# Minibinder variants against an Lcl C-terminal domain-containing protein

The target was an Lcl C-terminal domain-containing protein from Campylobacterota.

Target sequence: MKKKLLILATVVSLHAGEMAIDGYTGLTWQDNRDVVDNLVTYKKAYQYCQDLTLEGYSDWRVPTITELLTLVSYNKYKPAIIGGFNHVEDNFYWSSTPFKDDSTQNWGVDFRDGVSEPNGISYDRRVRCVRTTNPPKK

Starting binder sequence: SEELAASLAEIRRLRAADPDADWKSAEGRKLTRDHNRQVFEEFAAEMVRTGQATPAGLRKRPEGR

Predicted structure:
Amino acid sequence: MKKKLLILATVVSLHAGEMAIDGYTGLTWQDNRDVVDNLVTYKKAYQYCQDLTLEGYSDWRVPTITELLTLVSYNKYKPAIIGGFNHVEDNFYWSSTPFKDDSTQNWGVDFRDGVSEPNGISYDRRVRCVRTTNPPKK
Amino acid sequence: SEELAASLAEIRRLRAADPDADWKSAEGRKLTRDHNRQVFEEFAAEMVRTGQATPAGLRKRPEGR
């Protein structure tokens, strides 16, 4: 079924342990202290998500810019993020989407105000790893 | 795109002028939303073509309400 127009804005994620589950996008997000405590270059962010085992899952990855943008709330400021996250800093978070005009930059979101922008991959920034939500097993 | 570069430059100008006090209350919110939608649309078309992510699927956000 094609989504027509969702009247609801971004809704609250369901929180489970160290994960925030977003039922609207089909994505499950990391939500533990590492998100706020780790400031790393993009290369280290990539390696971190690839190596992450959390809540029994190991298919974590750096979000794309479109995935990360689903977290932005235009009704909030410092941080401009949807509700349901326990670990948030109001600063820049990496995406895996390269900036087409300059391969030394990747897109990300500054959650102080929700703006997406390129940032130099050698800077130390945060990452919130994501995975595609699978149906739960019984 | 050149429109993305222009919108980002304007956002950065507004940030520099007023980094904390009035971002939410001003045209900055609209500019940010329009900018991010353009970014999303540009890369959502690529994701649909490659099948790599689940876009939000909305062409227009609810108008606030």
């Amino acid at each position: 079924m094609k989504k027509k127009l969702l009247i609801l804005a971004t809704v609250v994620s369901l929180h489970a342990g160290e994960m925030a589950i977003d039922g609207y996008t089909g994505l499950t997000w990391q939500d533990n202290r590492d998100v706020v405590d780790n400031l790393v270059t993009y290369k280290k962010a990539y390696q971190y998500c690839q190596d992450l085992t959390l809540e029994g899952y190991s298919d974590w990855r750096v979000p794309t810019i479109t995935e990360l943008l689903t977290l932005v709330s235009y009704n909030k400021y410092k941080p401009a993020i949807i509700g349901g996250f326990n670990h948030v800093e109001d600063n820049f978070y990496w995406s895996s989407t390269p900036f087409k005009d300059d391969s030394t930059q990747n897109w990300g979101v500054d959650f102080r105000d929700g703006v997406s922008e390129p940032n130099g991959i050698s800077y130390d920034r945060r990452v919130r790893c994501v995975r595609t939500t699978n149906p739960p097993k019984k | 795109s050149e429109e993305l570069a222009a919108s980002l430059a304007e956002i950065r100008r507004l940030r520099a002028a007023d980094p904390d006090a009035d971002w939410k209350s001003a045209e900055g919110r609209k500019l940010t939303r329009d900018h991010n939608r353009q970014v999303f649309e540009e890369f959502a078309a690529e994701m649909v073509r490659t099948g790599q992510a689940t876009p939000a699927g909305l062409r227009k956000r609810p108008e606030g309400r």

All structures and effects on binding described here were predicted by a model, and none was measured in a laboratory.

## 1. T32F

Thr32, in the binder's second helix, lay against the target's Tyr74 and Val115. Replacing it with phenylalanine left predicted affinity about the same, so the starting design remained the template, the design on which the next variant was built.

The ring kept the contact with Val115 but met the target's Asp113 in place of Tyr74. The larger side chain appears to have traded one contact for another without improving the fit.

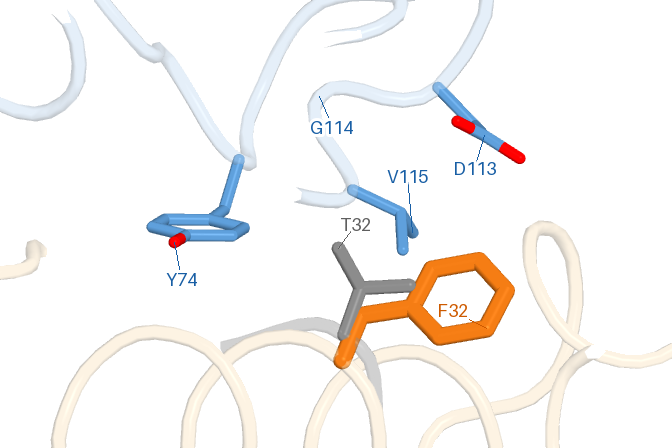
T32F beside target Tyr74, Asp113, Gly114 and Val115, with the old side chain in gray, the new one in orange and target residues in blue. Each close-up shows one of several predicted models, with close polar atoms joined by dashes; the text counts only contacts that most of the models share.

## 2. L58I

Leu58, in the binder's C-terminal loop, had no consistent contact with the target. With isoleucine there, the variant was neither a better nor a poorer predicted binder, and the mutation was not kept.

Ile58 only grazed the target's Thr66. Moving the branch point of a hydrophobic side chain probably mattered little at the edge of the interface.

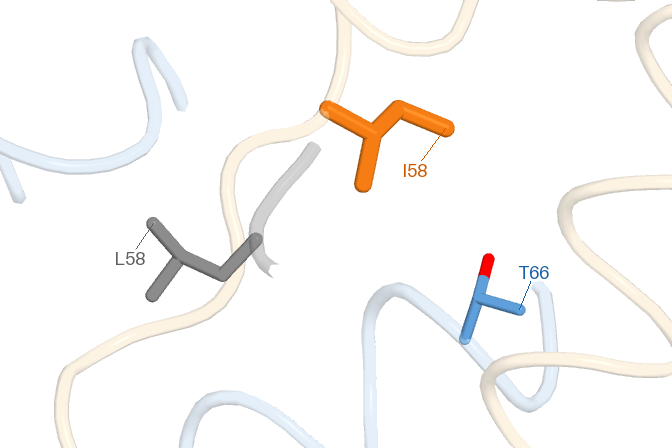
L58I near target Thr66, with the old binder superimposed on the new pose.

## 3. A44S+M47T

Both mutations lay in the second helix near the target's Thr66, which binder Ala44 brushed and Met47 rested against. Predicted affinity hardly moved, and the template stayed as it was.

Ser44 remained in marginal contact with Thr66, while the shorter Thr47 lost its hold on the target. Binder Arg59 and Arg61 came to lie against target Tyr24. Either the methionine contact was worth little or these loop contacts made up for it.

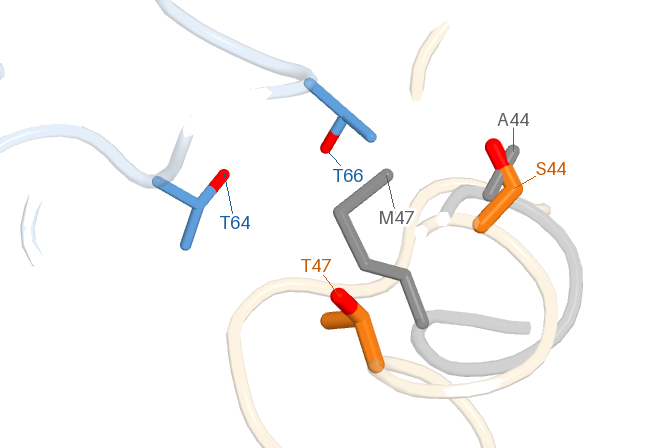
A44S+M47T with target Thr64 and Thr66.

## 4. F43A+R59L

Phe43, in the second helix, sat against the target's Ile65, Thr97 and Trp107, whereas Arg59, in the binder's C-terminal loop, had no regular partner. With alanine and leucine in their places, predicted affinity rose, and this variant became the template.

The binder shifted on the target. Ala43 only skimmed target Ile65, Thr66 and Thr97, and Leu59 settled against Thr66 and Glu67. Binder Glu46 reached target Lys100, while binder Arg65 gained a salt bridge to Asp22 and a hydrogen bond to the backbone of Thr70, both on the target. Removing the bulky ring may have let the helix and tail seat differently, but neither mutation was tested alone, so the gain belongs to the pair.

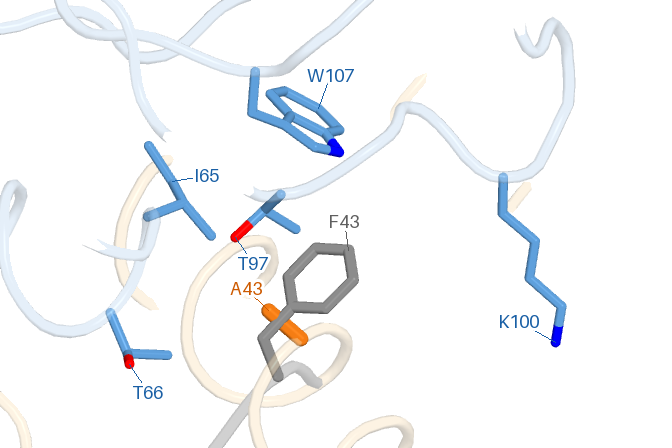
F43A among target Ile65, Thr66, Thr97, Lys100 and Trp107.

## 5. D22L

The binder's own Asp22, in the loop between the helices, made no lasting contact with the target. Changing it to leucine gave a better predicted binder, and the mutation was carried forward.

Leu22 made only glancing contact with the target's Asp113 and Val115. Binder Arg12 lost its salt bridge to target Glu117, and binder Arg15 was no longer close to the like charge of target Arg112. So little new packing hardly explains the gain. One possible reason is that removing a negative charge near Asp113 eased repulsion from this acidic patch.

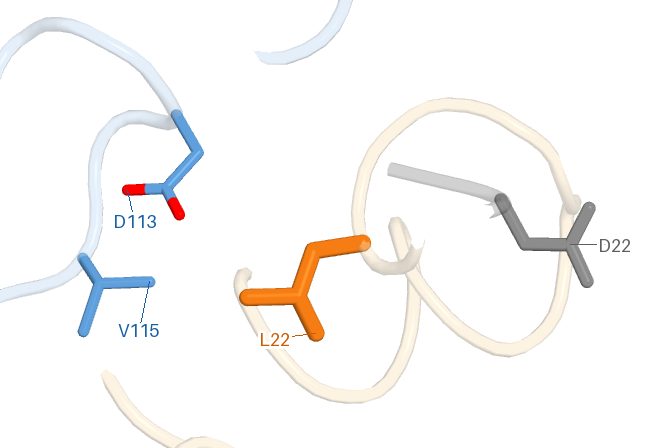
D22L near target Asp113 and Val115, with the old binder superimposed on the new pose.

## 6. H35L

His35, in the second helix, formed a hydrogen bond to the backbone of the target's Ser116. Predicted affinity was essentially unchanged with leucine, and the template kept its histidine.

Leu35 could not form that bond and touched target Val115 and Ser116 only lightly, while binder Leu8 gained contact with target Trp107. The hydrogen bond seems to have offered little net benefit, as often happens when water can serve the same polar groups in the unbound proteins.

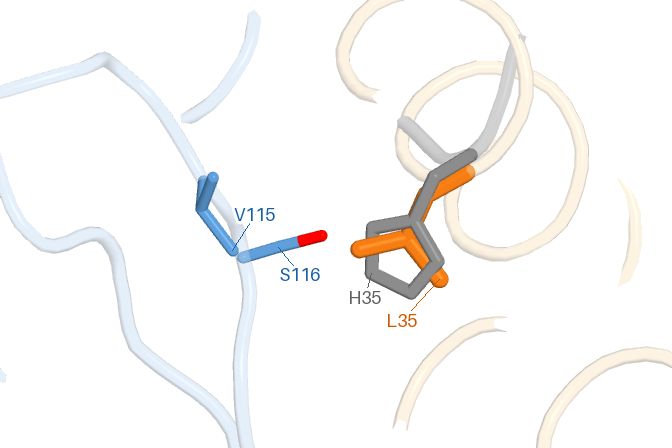
H35L beside target Val115 and Ser116.

## 7. Q38L

Gln38, a second-helix residue with no stable target contact, was changed to leucine. This made no appreciable difference to predicted affinity, and the mutation was set aside.

Leu38 did not engage the target either, so its hydrophobic surface presumably had nothing to cover. Elsewhere, binder Asp20 lost its hydrogen bond and packing with target Tyr77 at no evident cost.

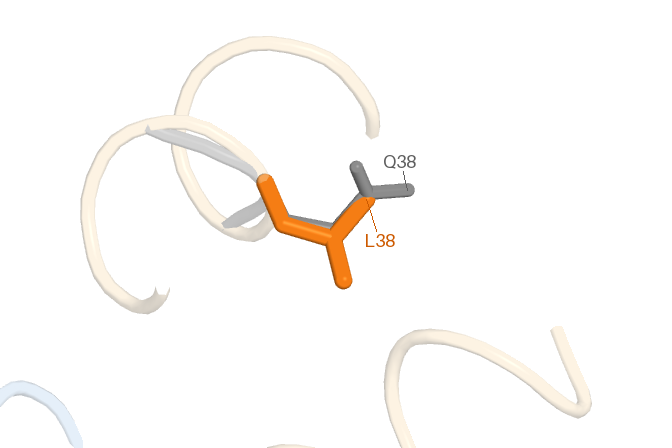
Q38L, with no target residue near enough to be drawn.

## 8. W23A+K60E

Trp23, in the loop between the helices, lay across the target's Asn75, Lys76 and Tyr77. Lys60, in the binder's C-terminal loop, had no settled contact. Converting them to alanine and glutamate gave a comparable predicted binder, which did not replace the template.

Ala23 retained only Tyr77, and Glu60 just reached target Tyr24. The tail's contacts rearranged, with binder Arg61 taking over from Arg65 in the salt bridge to target Asp22. The large indole looked dispensable, although changes in the tail could have masked a loss.

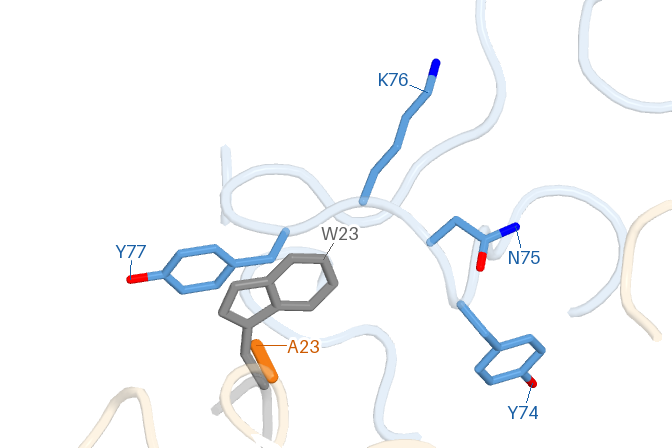
W23A with target Tyr74, Asn75, Lys76 and Tyr77.

## 9. R15K+L59E

Arg15, in the first helix, formed salt bridges with the target's Asp110, Asp113 and Glu117 and leaned on Val115. Binder Leu59 touched target Leu27 and Glu67 in this template. With lysine and glutamate at these positions, predicted affinity held level, and neither mutation was retained.

Lys15 still paired with both aspartates but lost Glu117 and Val115, and Glu59 made no consistent contact. Keeping a positive charge at the acidic patch may have been enough. The result also suggested that the packing of Leu59 was not essential.

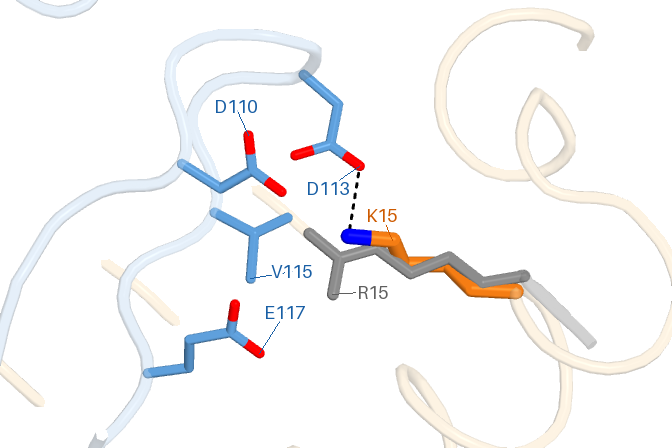
R15K facing target Asp110, Asp113, Val115 and Glu117.

## 10. W23L

Binder Trp23, which contacted the target's Asn75, Lys76 and Tyr77, was this time replaced by leucine alone. Predicted affinity neither rose nor fell appreciably, so the tryptophan stayed.

Leu23 lay against target Tyr77, Lys78 and Asp113, while binder Asp20 lost its contacts with Tyr77. This part of the target's surface apparently accepted side chains of quite different sizes, with no particular need for an aromatic ring.

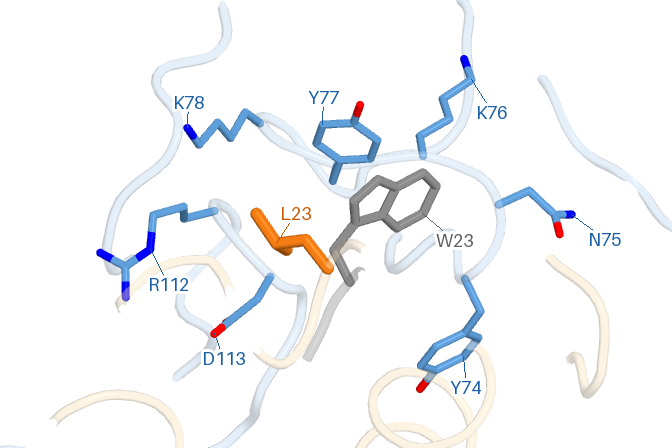
W23L with target Tyr74 through Lys78, Arg112 and Asp113.

## 11. F40R

Phe40, in the second helix, covered the target's Thr66 and Leu69. The arginine variant was about as good a predicted binder as the template and was not taken further.

Arg40 touched the same residues, probably because the aliphatic part of its side chain could stand in for the ring. Binder Val39 lost contact with target Leu69, and binder Arg65 lost its bonds to target Ala9 and Asp22, without a clear penalty.

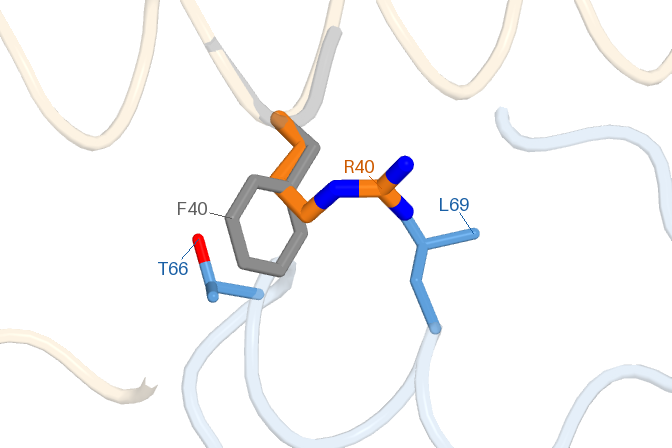
F40R against target Thr66 and Leu69.

## 12. R61F

Arg61, in the binder's C-terminal loop, had no persistent target contact in the template. When it became phenylalanine, predicted affinity increased, and the variant was adopted as the template.

Phe61 packed against the target's Tyr74, with no other contacts gained or lost. That tyrosine also met binder Thr32, Arg33 and Asn36, so the new ring probably extended an existing packed patch and helped anchor the tail. Burying a phenylalanine there would also cost less than stripping water from an arginine.

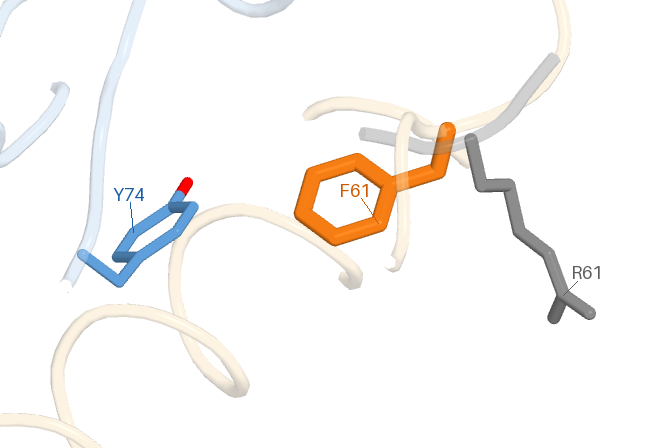
R61F beside target Tyr74.

## 13. L4I

Leu4, near the start of the first helix, rested on the target's Trp107. Exchanging it for isoleucine had no clear effect on predicted affinity, and the leucine was kept.

Ile4 lay on the same tryptophan, which suggests that either aliphatic shape could cover the broad indole. Elsewhere, binder His35 gained a hydrogen bond to target Ser116, and binder Val39 lost contact with target Leu69.

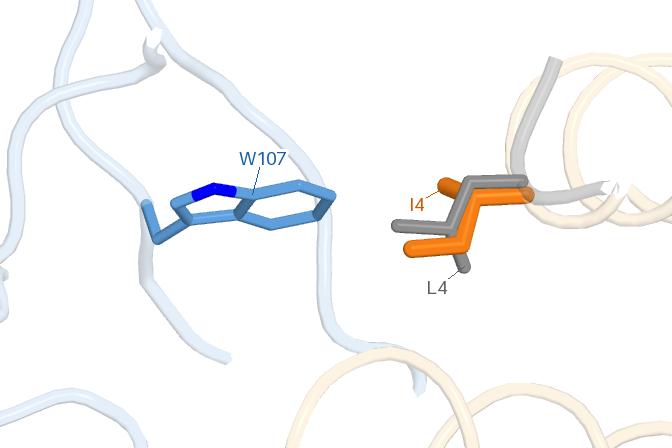
L4I against target Trp107.

## 14. Q38L

Binder Gln38, still without a regular partner on the target, was changed to leucine in the template that now carried Phe61. Predicted affinity again stayed level, and the mutation was left out.

Leu38 remained clear of the target. Binder Arg12 regained its salt bridge to target Glu117, but the lack of any benefit suggested that this bridge counted for little.

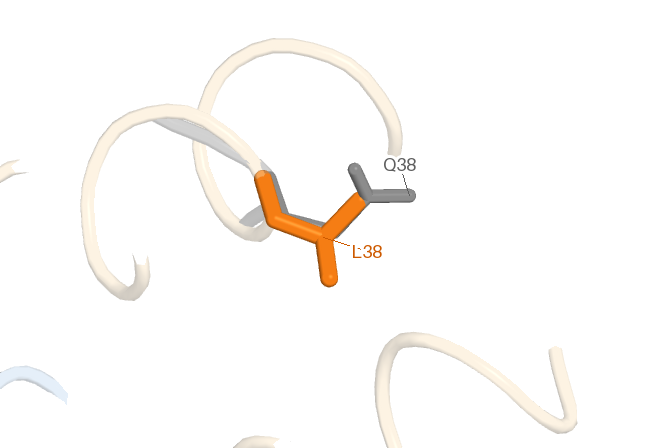
Q38L, with no target residue within drawing range.

## 15. A45E

Ala45, in the second helix, had no sustained contact with the target. Glutamate at this position gave an equivalent predicted binder, and the template was unchanged.

Glu45 found no partner on the target either. The added charge most likely stayed in solvent, where it had little influence on the interface.

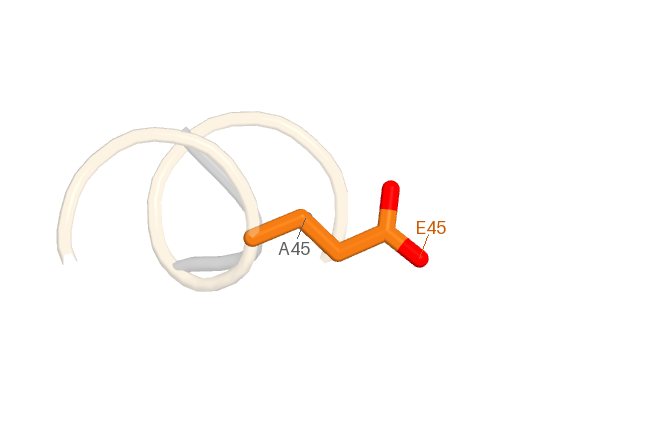
A45E, with no target residue close enough to show.

## 16. W23I+R49Y

In this template, binder Trp23 touched the target's Tyr77, and Arg49, in the second helix, sat near the like charge of target Lys100. Substituting isoleucine and tyrosine left predicted affinity where it was, so neither was carried forward.

Ile23 met target Tyr77, Lys78 and Asp113, as leucine had, while Tyr49 made no stable contact. The repulsion between Arg49 and Lys100 was probably weak, unless the two mutations offset each other.

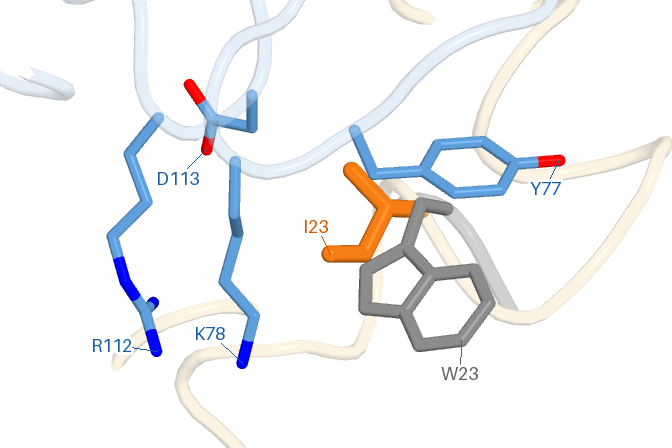
W23I with target Tyr77, Lys78, Arg112 and Asp113.

## 17. V39L

Val39, in the second helix, sat in a hydrophobic patch formed by the target's Ile65, Leu69 and Trp107. Predicted affinity was much the same with leucine, and the valine remained.

Leu39 touched the same residues, while binder His35 gained a hydrogen bond to target Ser116 and binder Leu8 lost contact with target Glu117. The patch seemed to have room for an extra carbon but no gap that needed filling.

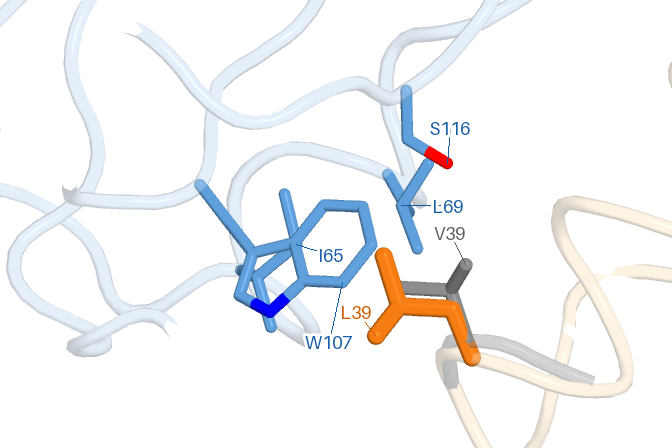
V39L among target Ile65, Leu69, Trp107 and Ser116.

## The final design

The best design carried D22L+F43A+R59L+R61F. It was a far better predicted binder than the starting design, and its interface was modelled with confidence.

Final binder sequence: SEELAASLAEIRRLRAADPDALWKSAEGRKLTRDHNRQVFEEAAAEMVRTGQATPAGLLKFPEGR

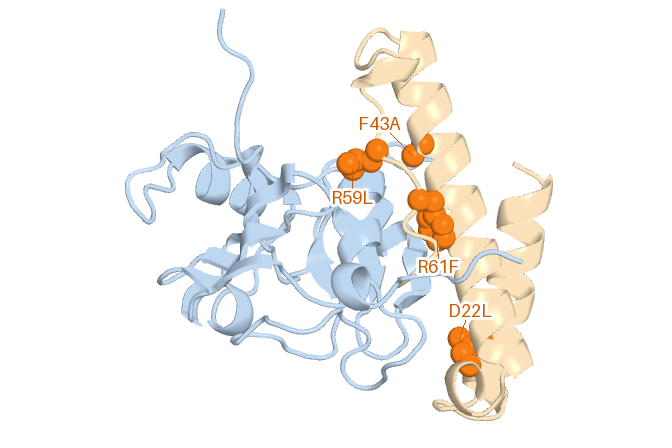
The final complex, with the target in pale blue, the binder in pale orange and side chains that differ from the start as orange spheres.

## What the predictions favored

The predictions favored a helix laid across the target's Ile65, Leu69, Tyr74 and Trp107. Binder position 39 suited a medium aliphatic side chain, and position 40 accepted phenylalanine or arginine. Binder Asn36 hydrogen-bonded to target Tyr74, Gly114 and Ser116, although its importance was never tested. On the first helix, an aliphatic residue at position 4 covered target Trp107, and arginine or lysine at position 15 paired with target Asp110 and Asp113.

Predicted affinity increased with phenylalanine at binder position 61 against target Tyr74, with leucine replacing aspartate at position 22, and with alanine at 43 together with leucine at 59. That pair came with a pose in which binder Arg65 reached target Asp22.

No variant was a clearly poorer predicted binder, so what to avoid can only be inferred from the residues replaced: an acidic side chain near target Asp113, arginine where a ring could meet Tyr74, and possibly bulk at binder position 43. Little was gained by swapping similar aliphatic residues, resizing position 23, or changing positions such as 38 and 45 that did not reach the target.